Substitutions in a nanobody against a Nudix hydrolase domain-containing protein

The target is a Nudix hydrolase domain-containing protein: MQRITNCVYIKDNQALLLQKPRRDWWVAPGGKMEPGESVRDAVIREYREETGIYVKNPEIKGIFTFIIKDGNDVVSEWMMFTFLATEGDGLMLEESPEGILEWQPVEAIQSLDMAEGDRHILEYVVHGQGVIYGTFTYTKDFELLSYRLDPS

The starting nanobody, numbered sequentially rather than by an antibody scheme: DVQLVESGGGLVQPGGSLRLSCAASGRTFRNLVMGWFRQAPGKAREFVVAISPSGRTDDAVSLEGRFTISRDNAKNTVYLQINSLRPEDTAVYYCASATFLNPYFPYTESDFDYWGQGTLVTVSS

This is the structural model for those sequences.
């Protein structure tokens, strides 16, 4: 099962987000875990690779399962571990190899184009308390079919 | 379960165009994500473009939209149209299939399940 980490980095009431070029979707920077990494080590490494920033003391905020269905058949499944950070060192890359990095006002996040499941995730990560758990079910074209959130 | 056979490679002039085909044998073709990779001499195999069962396409950012994928589900065939060919496009082009690709991350070889043998495209310098 594939494992993915990402992080919302908030500074001065702004979140650093990445716009993916093909769909113009905004995402929290992150990526695939490598063998032998903890989720915390993976998110710190991936975040630096995509943004140039060393996030400090990232806090786990969400643990999610993603399911892709084709009719009634499950055709893919992965986990995502979403962190929040408010401290970081280093200089932001002028261009990420993955897309366009931009600081977005926290209050503007919900109006950005994104996968619909991410809208729920980012709302909780930015404004919620504790760790949230959830499952998101999508079509193969990444259209949200259903979701469930289980607050702590 | 799926066999993929590429065709249409050859020698072309800079600025020219070429259409590659990939014939799939398998009853589930219409449910697969289909894609193209390429491998230039001495380089790693790199993602070019993919198409979902419903026709949504994803292409590599660096290729500037010169590569267009299409599919014909009745013929179990996927196509790659390459326009404005450059010498750096010289590579072996591979057809590949997957059940699902995560659109948030770069696509790599490990994301694809079945592969063709490749067809060589040479752009004269």
């Amino acid at each position: 099962m594939q494992r993915i980490t990402n992080c919302v980095y908030i500074k001065d009431n702004q979140a650093l987000l990445l716009q993916k070029p093909r769909r113009d979707w905004w995402v929290a920077p992150g990526g695939k875990m490598e063998p032998g990494e903890s989720v915390r080590d993976a998110v710190i490494r991936e975040y630096r690779e995509e943004t140039g920033i060393y996030v400090k003391n990232p806090e786990i905020k969400g643990i999610f399962t993603f399911i892709i269905k084709d009719g009634n058949d499950v055709v893919s499944e992965w986990m995502m571990f979403t962190f929040l950070a408010t401290e970081g060192d280093g200089l932001m890359l002028e261009e990420s190899p993955e897309g366009i990095l931009e600081w977005q006002p926290v209050e503007a996040i919900q109006s950005l184009d994104m996968a619909e499941g991410d809208r729920h995730i980012l709302e909780y990560v930015v404004h919620g308390q504790g760790v949230i758990y959830g499952t998101f079910t999508y079509t193969k074209d990444f259209e949200l079919l259903s979701y469930r959130l289980d607050p702590s | 379960d799926v066999q993929l056979v590429e065709s249409g490679g050859g020698l072309v002039q800079p600025g020219g165009s070429l259409r590659l085909s990939c014939a799939a044998s398998g009853r589930t073709f219409r449910n697969l994500v289909m894609g193209w990779f390429r491998q230039a001499p001495g380089k790693a195999r790199e993602f070019v473009v993919a198409i979902s069962p419903s026709g949504r396409t994803d292409d590599a950012v660096s290729l500037e939209g010169r590569f267009t994928i299409s599919r014909d589900n009745a013929k179990n065939t996927v196509y790659l149209q390459i326009n404005s060919l450059r010498p750096e496009d010289t590579a072996v082009y591979y057809c590949a299939s997957a059940t699902f690709l995560n659109p948030y991350f770069p696509y790599t070889e490990s994301d694809f399940d079945y592969w063709g043998q490749g067809t060589l495209v040479t752009v004269s310098s």

All structures and binding outcomes here are computed predictions, and none has been tested by experiment.

After Asn31Tyr/Arg56Asp/Asp59Gln/Thr99Glu, does the nanobody bind the target more or less avidly? Less avidly, the prediction says, so the starting design remains the baseline. Originally, Asn31 and Asp59 form backbone hydrogen bonds with target Lys140 and Arg22, Thr99 rests against target Val75, and Arg56 lies against target Arg23 despite their shared positive charge. Aspartate at 56 might relieve that repulsion, but the mutant cannot be placed reliably on the target, and no single substitution can be blamed.

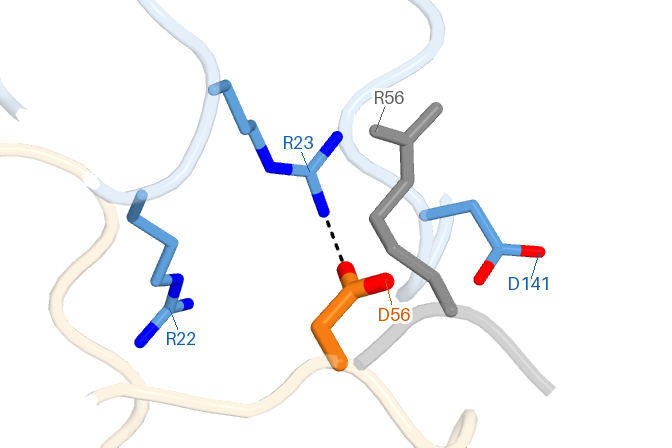
Arg56Asp, with the old side chain in gray, the new one in orange, and target Arg22, Arg23 and Asp141 in blue. The close-ups each come from a single predicted structure, whose polar contacts are dashed; a bond that most other predictions lack is treated as absent in the text.

Does Pro103Leu help, hurt or make no difference? It hurts predicted binding and is dropped. In CDR3, the nanobody's third binding loop, Pro103 sits against target Arg23 and Phe142. Leucine is also nonpolar, but it is larger and leaves the backbone freer. The mutant's position on the target is uncertain, so there are no new contacts to explain the loss.

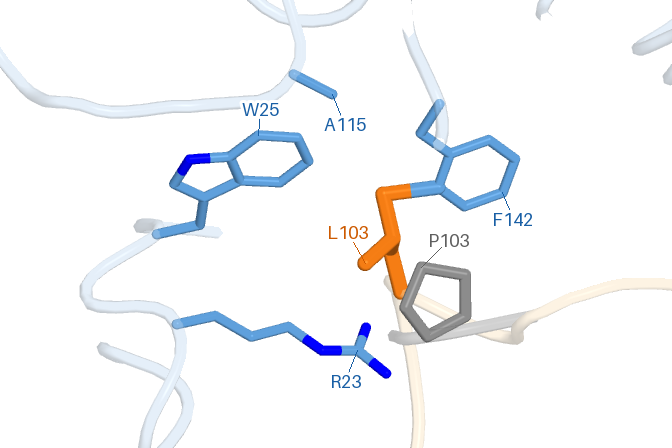
Pro103Leu with target Arg23, Trp25, Ala115 and Phe142.

Would Asn102Val hurt the nanobody's grip on the target? Yes, it is expected to weaken binding, and the baseline stands. Asn102 in CDR3 lies against target Trp78. A hydrophobic side chain might seem suited to that ring, but valine branches close to the backbone and lacks asparagine's hydrogen-bonding amide. Either could matter, though no dependable model of the complex emerges.

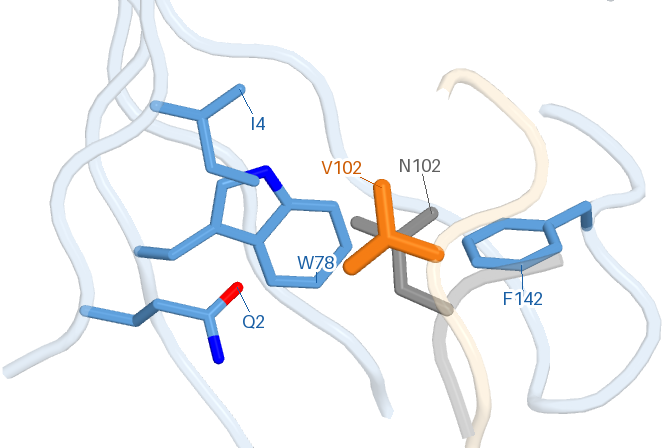
Asn102Val with target Gln2, Ile4, Trp78 and Phe142.

Would Ser54Arg/Asn102Met/Tyr104His/Phe105Ile bind less well than the baseline? Yes, less well in the prediction, so it is set aside. In the baseline, Ser54 of CDR2 hydrogen-bonds to target Asp141, Asn102 meets target Trp78, and Phe105 covers target Ile4 and Gly31. The nanobody's Tyr104 touches target Val27 and Phe142, hydrogen-bonds to target Asp118 and has a backbone bond with target Lys20. The shorter histidine may not reach Asp118, but the mutant has no clear binding arrangement and the causes cannot be separated.

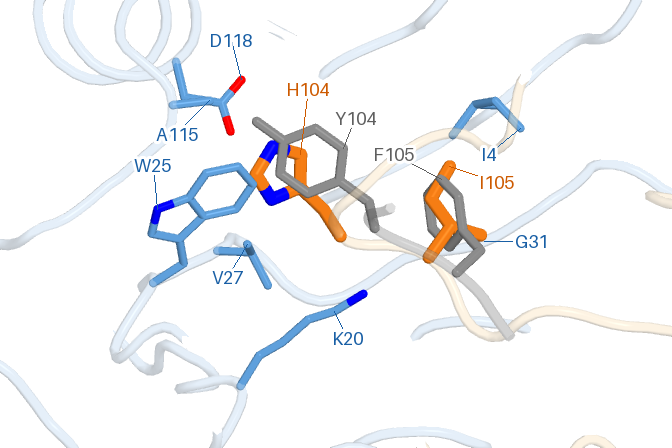
Tyr104His and Phe105Ile with target residues including Ile4, Lys20, Val27, Gly31 and Asp118.

Does Pro106Lys weaken the interaction? No, the modelled interaction tightens, and this mutant becomes the baseline. Both side chains at this CDR3 position lie against target Glu98. Lysine brings a positive charge near that acid, which plausibly helps, although no salt bridge appears. Removing proline may also let the loop settle differently.

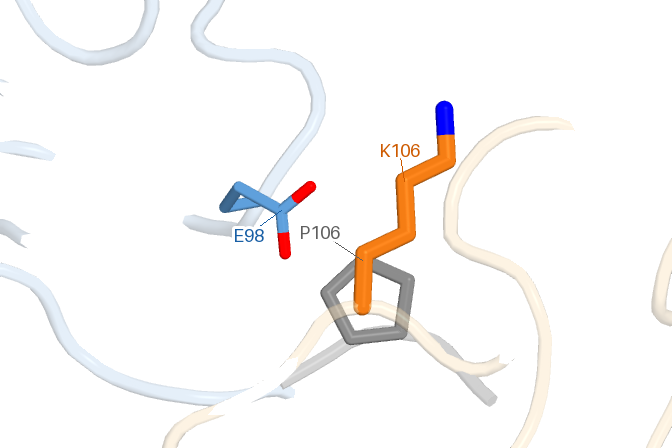
Pro106Lys beside target Glu98.

With Lys106 in the nanobody, is complex formation favored or disfavored by Pro103Leu? Favored, by the computation, and leucine is carried forward. In this baseline proline touches target Phe142, while leucine reaches target Trp25 as well. The nanobody's framework residue Val61 also shifts from target Pro21 to Pro97. Extra nonpolar contact with aromatic rings is a likely benefit, yet the same substitution lost when position 106 was proline. Its value evidently depends on the rest of the loop.

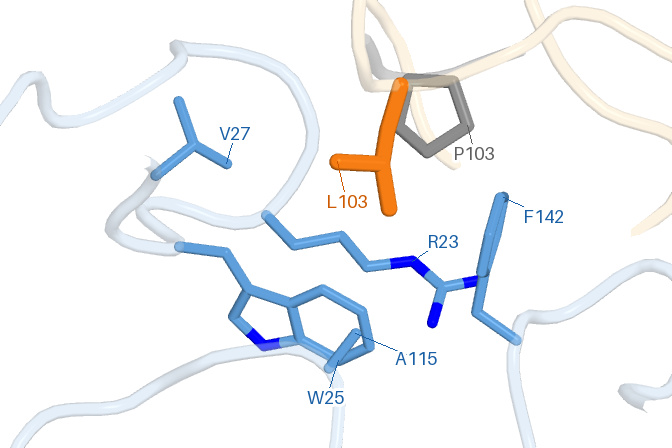
Pro103Leu with target Arg23, Trp25, Val27, Ala115 and Phe142.

After Asp59Asn, does the nanobody bind more or less avidly? Apparently neither; predicted binding looks unchanged, and aspartate stays. Either residue at this CDR2 position only grazes target Pro21, so the charge probably has little to act on.

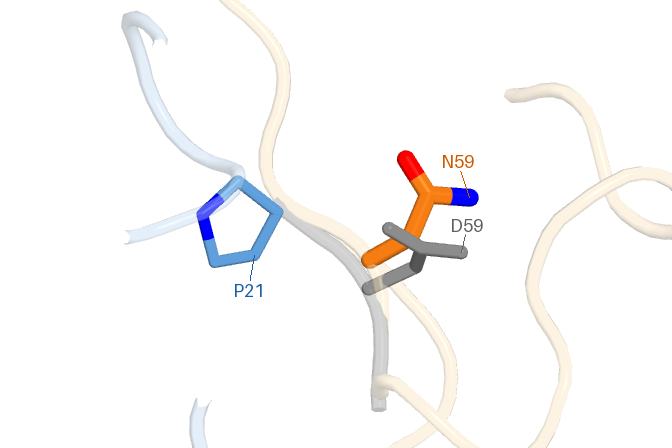
Asp59Asn beside target Pro21.

Is Leu101Met/Asn102Trp helpful, harmful or neutral? Very harmful to predicted binding, so the baseline is kept. Leu101 has a backbone hydrogen bond with target Arg22, and Asn102 fits against target Trp78. The mutant finds no convincing placement. A bulky tryptophan could crowd this stretch of CDR3, though the methionine may share responsibility.

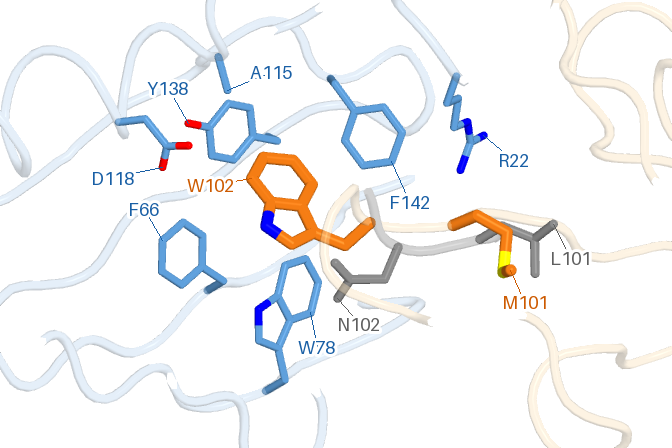
Leu101Met and Asn102Trp with target residues including Arg22, Phe66, Trp78 and Phe142.

Would Thr99Ala/Tyr104Leu loosen the nanobody's grip? Yes, modelled binding weakens, and neither substitution is retained. Tyr104 now nestles among target Ile4, Phe66, Trp78, Met80 and Phe142 while hydrogen-bonding to target Asp118. Leucine touches only target Trp25 and Phe142 and cannot make that bond. Ala99 loses threonine's backbone bond with target Lys140, and other contacts rearrange. Losing tyrosine's ring and hydroxyl is the likelier cause, but it is not tested alone.

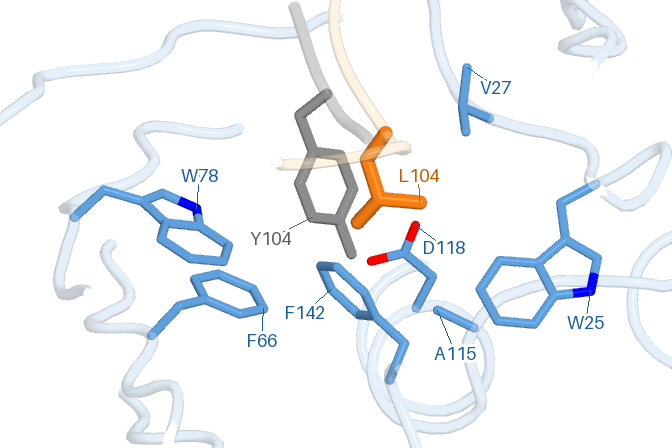
Tyr104Leu with target residues including Trp25, Phe66, Trp78, Asp118 and Phe142.

Would Leu101Arg/Tyr107Phe bind less well than the baseline? Yes, far less well by prediction, and it is discarded. Both CDR3 positions neighbor target Arg22: Leu101 shares a backbone hydrogen bond with it, and Tyr107 brushes it. An arginine at 101 might repel that residue, but the mutant's fit is too uncertain to confirm this or to rule out the lost hydroxyl at 107.

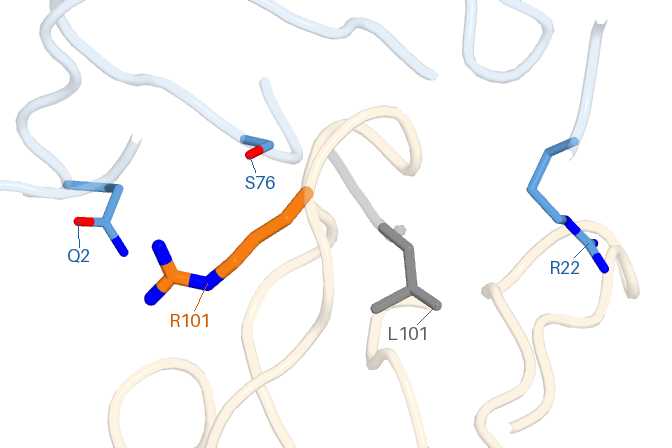
Leu101Arg with target Gln2, Arg22 and Ser76.

Does Arg30Ser/Ser54Ala/Leu103Pro/Lys106Pro weaken the interaction? Yes, the computed interaction weakens, and the baseline holds. Position 30 has no lasting target contact with either side chain, and position 54 only skims target Asp141. Pro103 gives up target Trp25, Pro106 scarcely reaches target Glu98, and the nanobody's Tyr104 loses packing against target Phe66 and Asp118. Undoing both earlier gains probably explains the result, despite a new salt bridge from nanobody Asp58 to target Arg22.

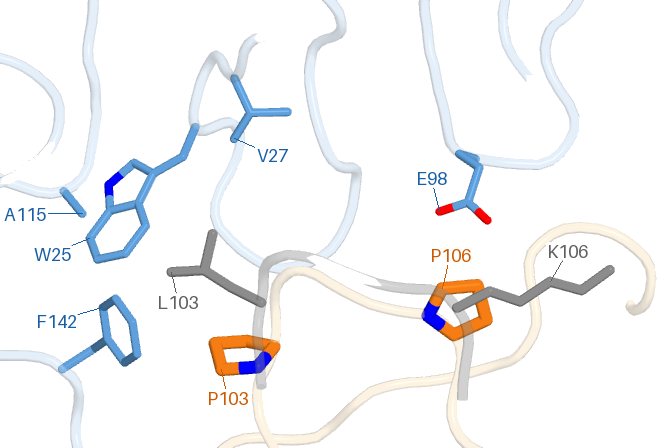
Leu103Pro and Lys106Pro with target Trp25, Val27, Glu98, Ala115 and Phe142.

Is complex formation favored or disfavored by Asn31Asp/Pro53Ser? Favored in the prediction, and both substitutions join the baseline. Asp31 in CDR1 keeps the backbone hydrogen bond with target Lys140 and adds a negative charge near it. Ser53 in CDR2 lightly touches the same lysine, where proline had no consistent contact. Charge attraction or a more relaxed CDR2 could be responsible; the contacts change too little to say.

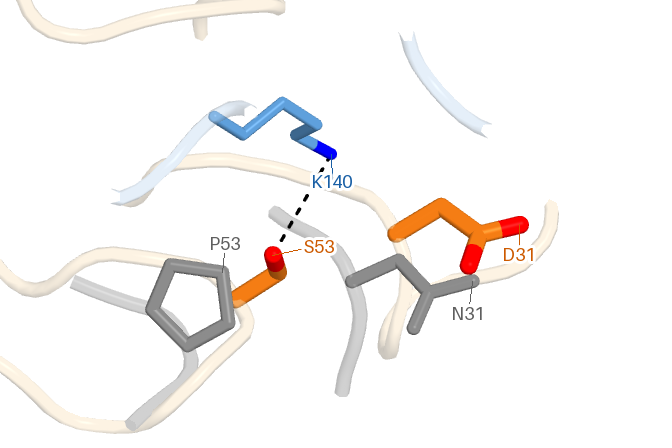
Asn31Asp and Pro53Ser beside target Lys140.

After Leu103Tyr/Asp111Ser, does the nanobody bind more or less avidly? Less avidly, the model suggests, so the baseline is unchanged. Tyr103 keeps leucine's contacts with target Trp25, Val27 and Phe142 but exchanges target Lys20 for Ala115. Later in CDR3, Ser111 loses the salt bridge that aspartate makes with target Lys32. That lost charge pair is a plausible cause, which leaves the merit of tyrosine at 103 unsettled.

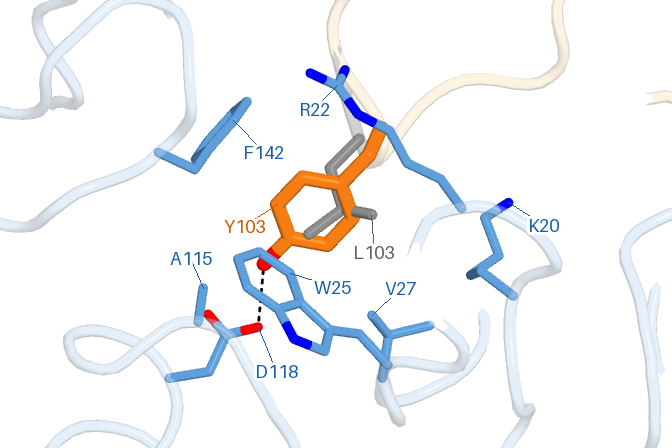
Leu103Tyr with target residues including Lys20, Trp25, Val27, Ala115 and Phe142.

Does Val33Ala/Thr57Glu/Thr99Leu/Phe105Val help, hurt or change nothing? It helps predicted binding and becomes the baseline. The smaller Val105 gives up target Gln2 but still touches target Ile4 and Lys32. Leu99 has a backbone hydrogen bond with target Lys140, which threonine only brushed in the preceding baseline. Glu57 places an acid at the edge of target Arg22 and Arg23, while position 33 makes no regular contact. Nanobody Thr108 gains a hydrogen bond to target Lys32, and nanobody Val61 reaches target Glu98. The loops may seat better overall, but no one substitution earns the credit.

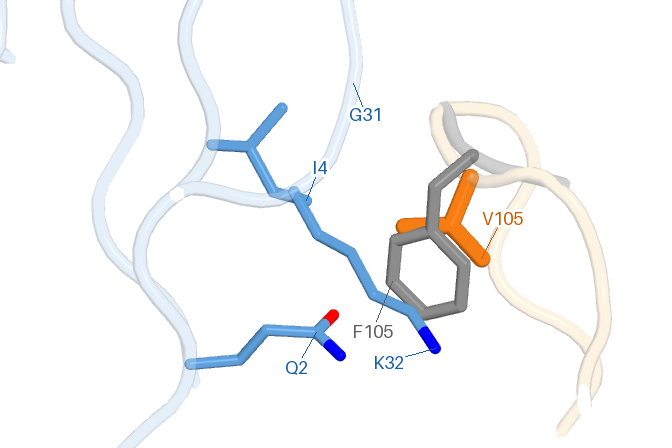
Phe105Val with target Gln2, Ile4, Gly31 and Lys32.

Would Ser54Ala hurt the nanobody's grip? No, binding is expected to hold steady, and serine stays. Alanine trades the hydrogen bond to target Asp141 for simple contact. Meanwhile nanobody Arg56 comes against that aspartate, and nanobody Tyr107 hydrogen-bonds to target Arg22. Serine's bond seems either minor or readily compensated.

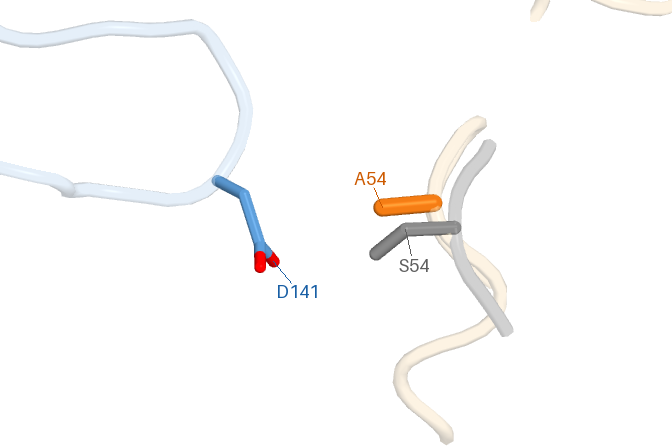
Ser54Ala beside target Asp141.

Would Arg56Lys/Leu99Pro bind less well than the baseline? No, about as well by prediction, and it is not adopted. Lysine, like arginine, lies against target Arg23, so the like charges remain close. Pro99 loses the backbone bond with target Lys140 but meets target Val75, perhaps an even exchange.

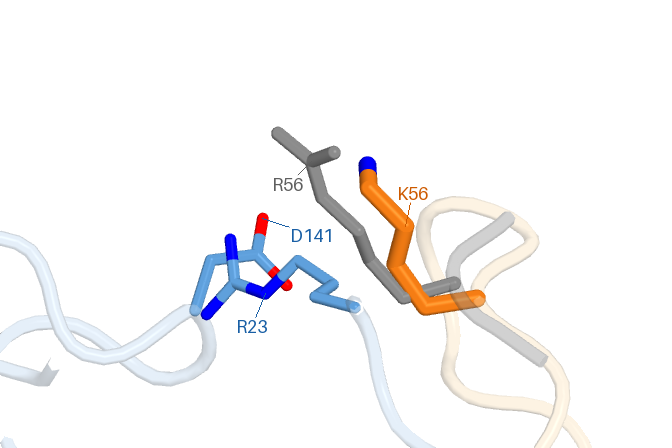
Arg56Lys with target Arg23 and Asp141.

The best design carries Asn31Asp/Val33Ala/Pro53Ser/Thr57Glu/Thr99Leu/Pro103Leu/Phe105Val/Pro106Lys. It is predicted to bind far better than the start, with a confidently modelled interface. Its sequence is: DVQLVESGGGLVQPGGSLRLSCAASGRTFRDLAMGWFRQAPGKAREFVVAISSSGREDDAVSLEGRFTISRDNAKNTVYLQINSLRPEDTAVYYCASALFLNLYVKYTESDFDYWGQGTLVTVSS

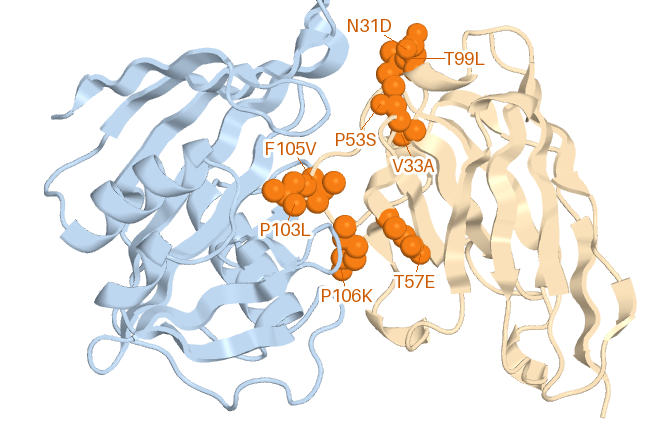
The whole final complex, with the target in pale blue, the nanobody in pale orange, and side chains that differ from the start as orange spheres.

The predictions favor a binder whose CDR3 fills the target's hydrophobic surface. Binder Tyr104 offers a ring to target Phe66, Trp78, Met80 and Phe142 and a hydrogen bond to target Asp118. Binder Phe100, never varied, covers target Ile68, Trp78 and Phe142. Leucine at 103 suits target Trp25 and Val27, but it wins only once lysine replaces proline at 106, next to target Glu98. A small hydrophobic residue suffices at 105, at least with its accompanying substitutions.

Around that core, the favored design pairs opposite charges, with binder Asp111 at target Lys32 and binder Asp31 near target Lys140. Binder positions 54, 56 and 59 tolerate conservative substitutions, and 99 accepts several side chains. The predictions argue against replacing the binder's Asn102 with a hydrophobic residue and, on the weaker evidence of combined substitutions, against altering its Leu101, Tyr104 or Asp111.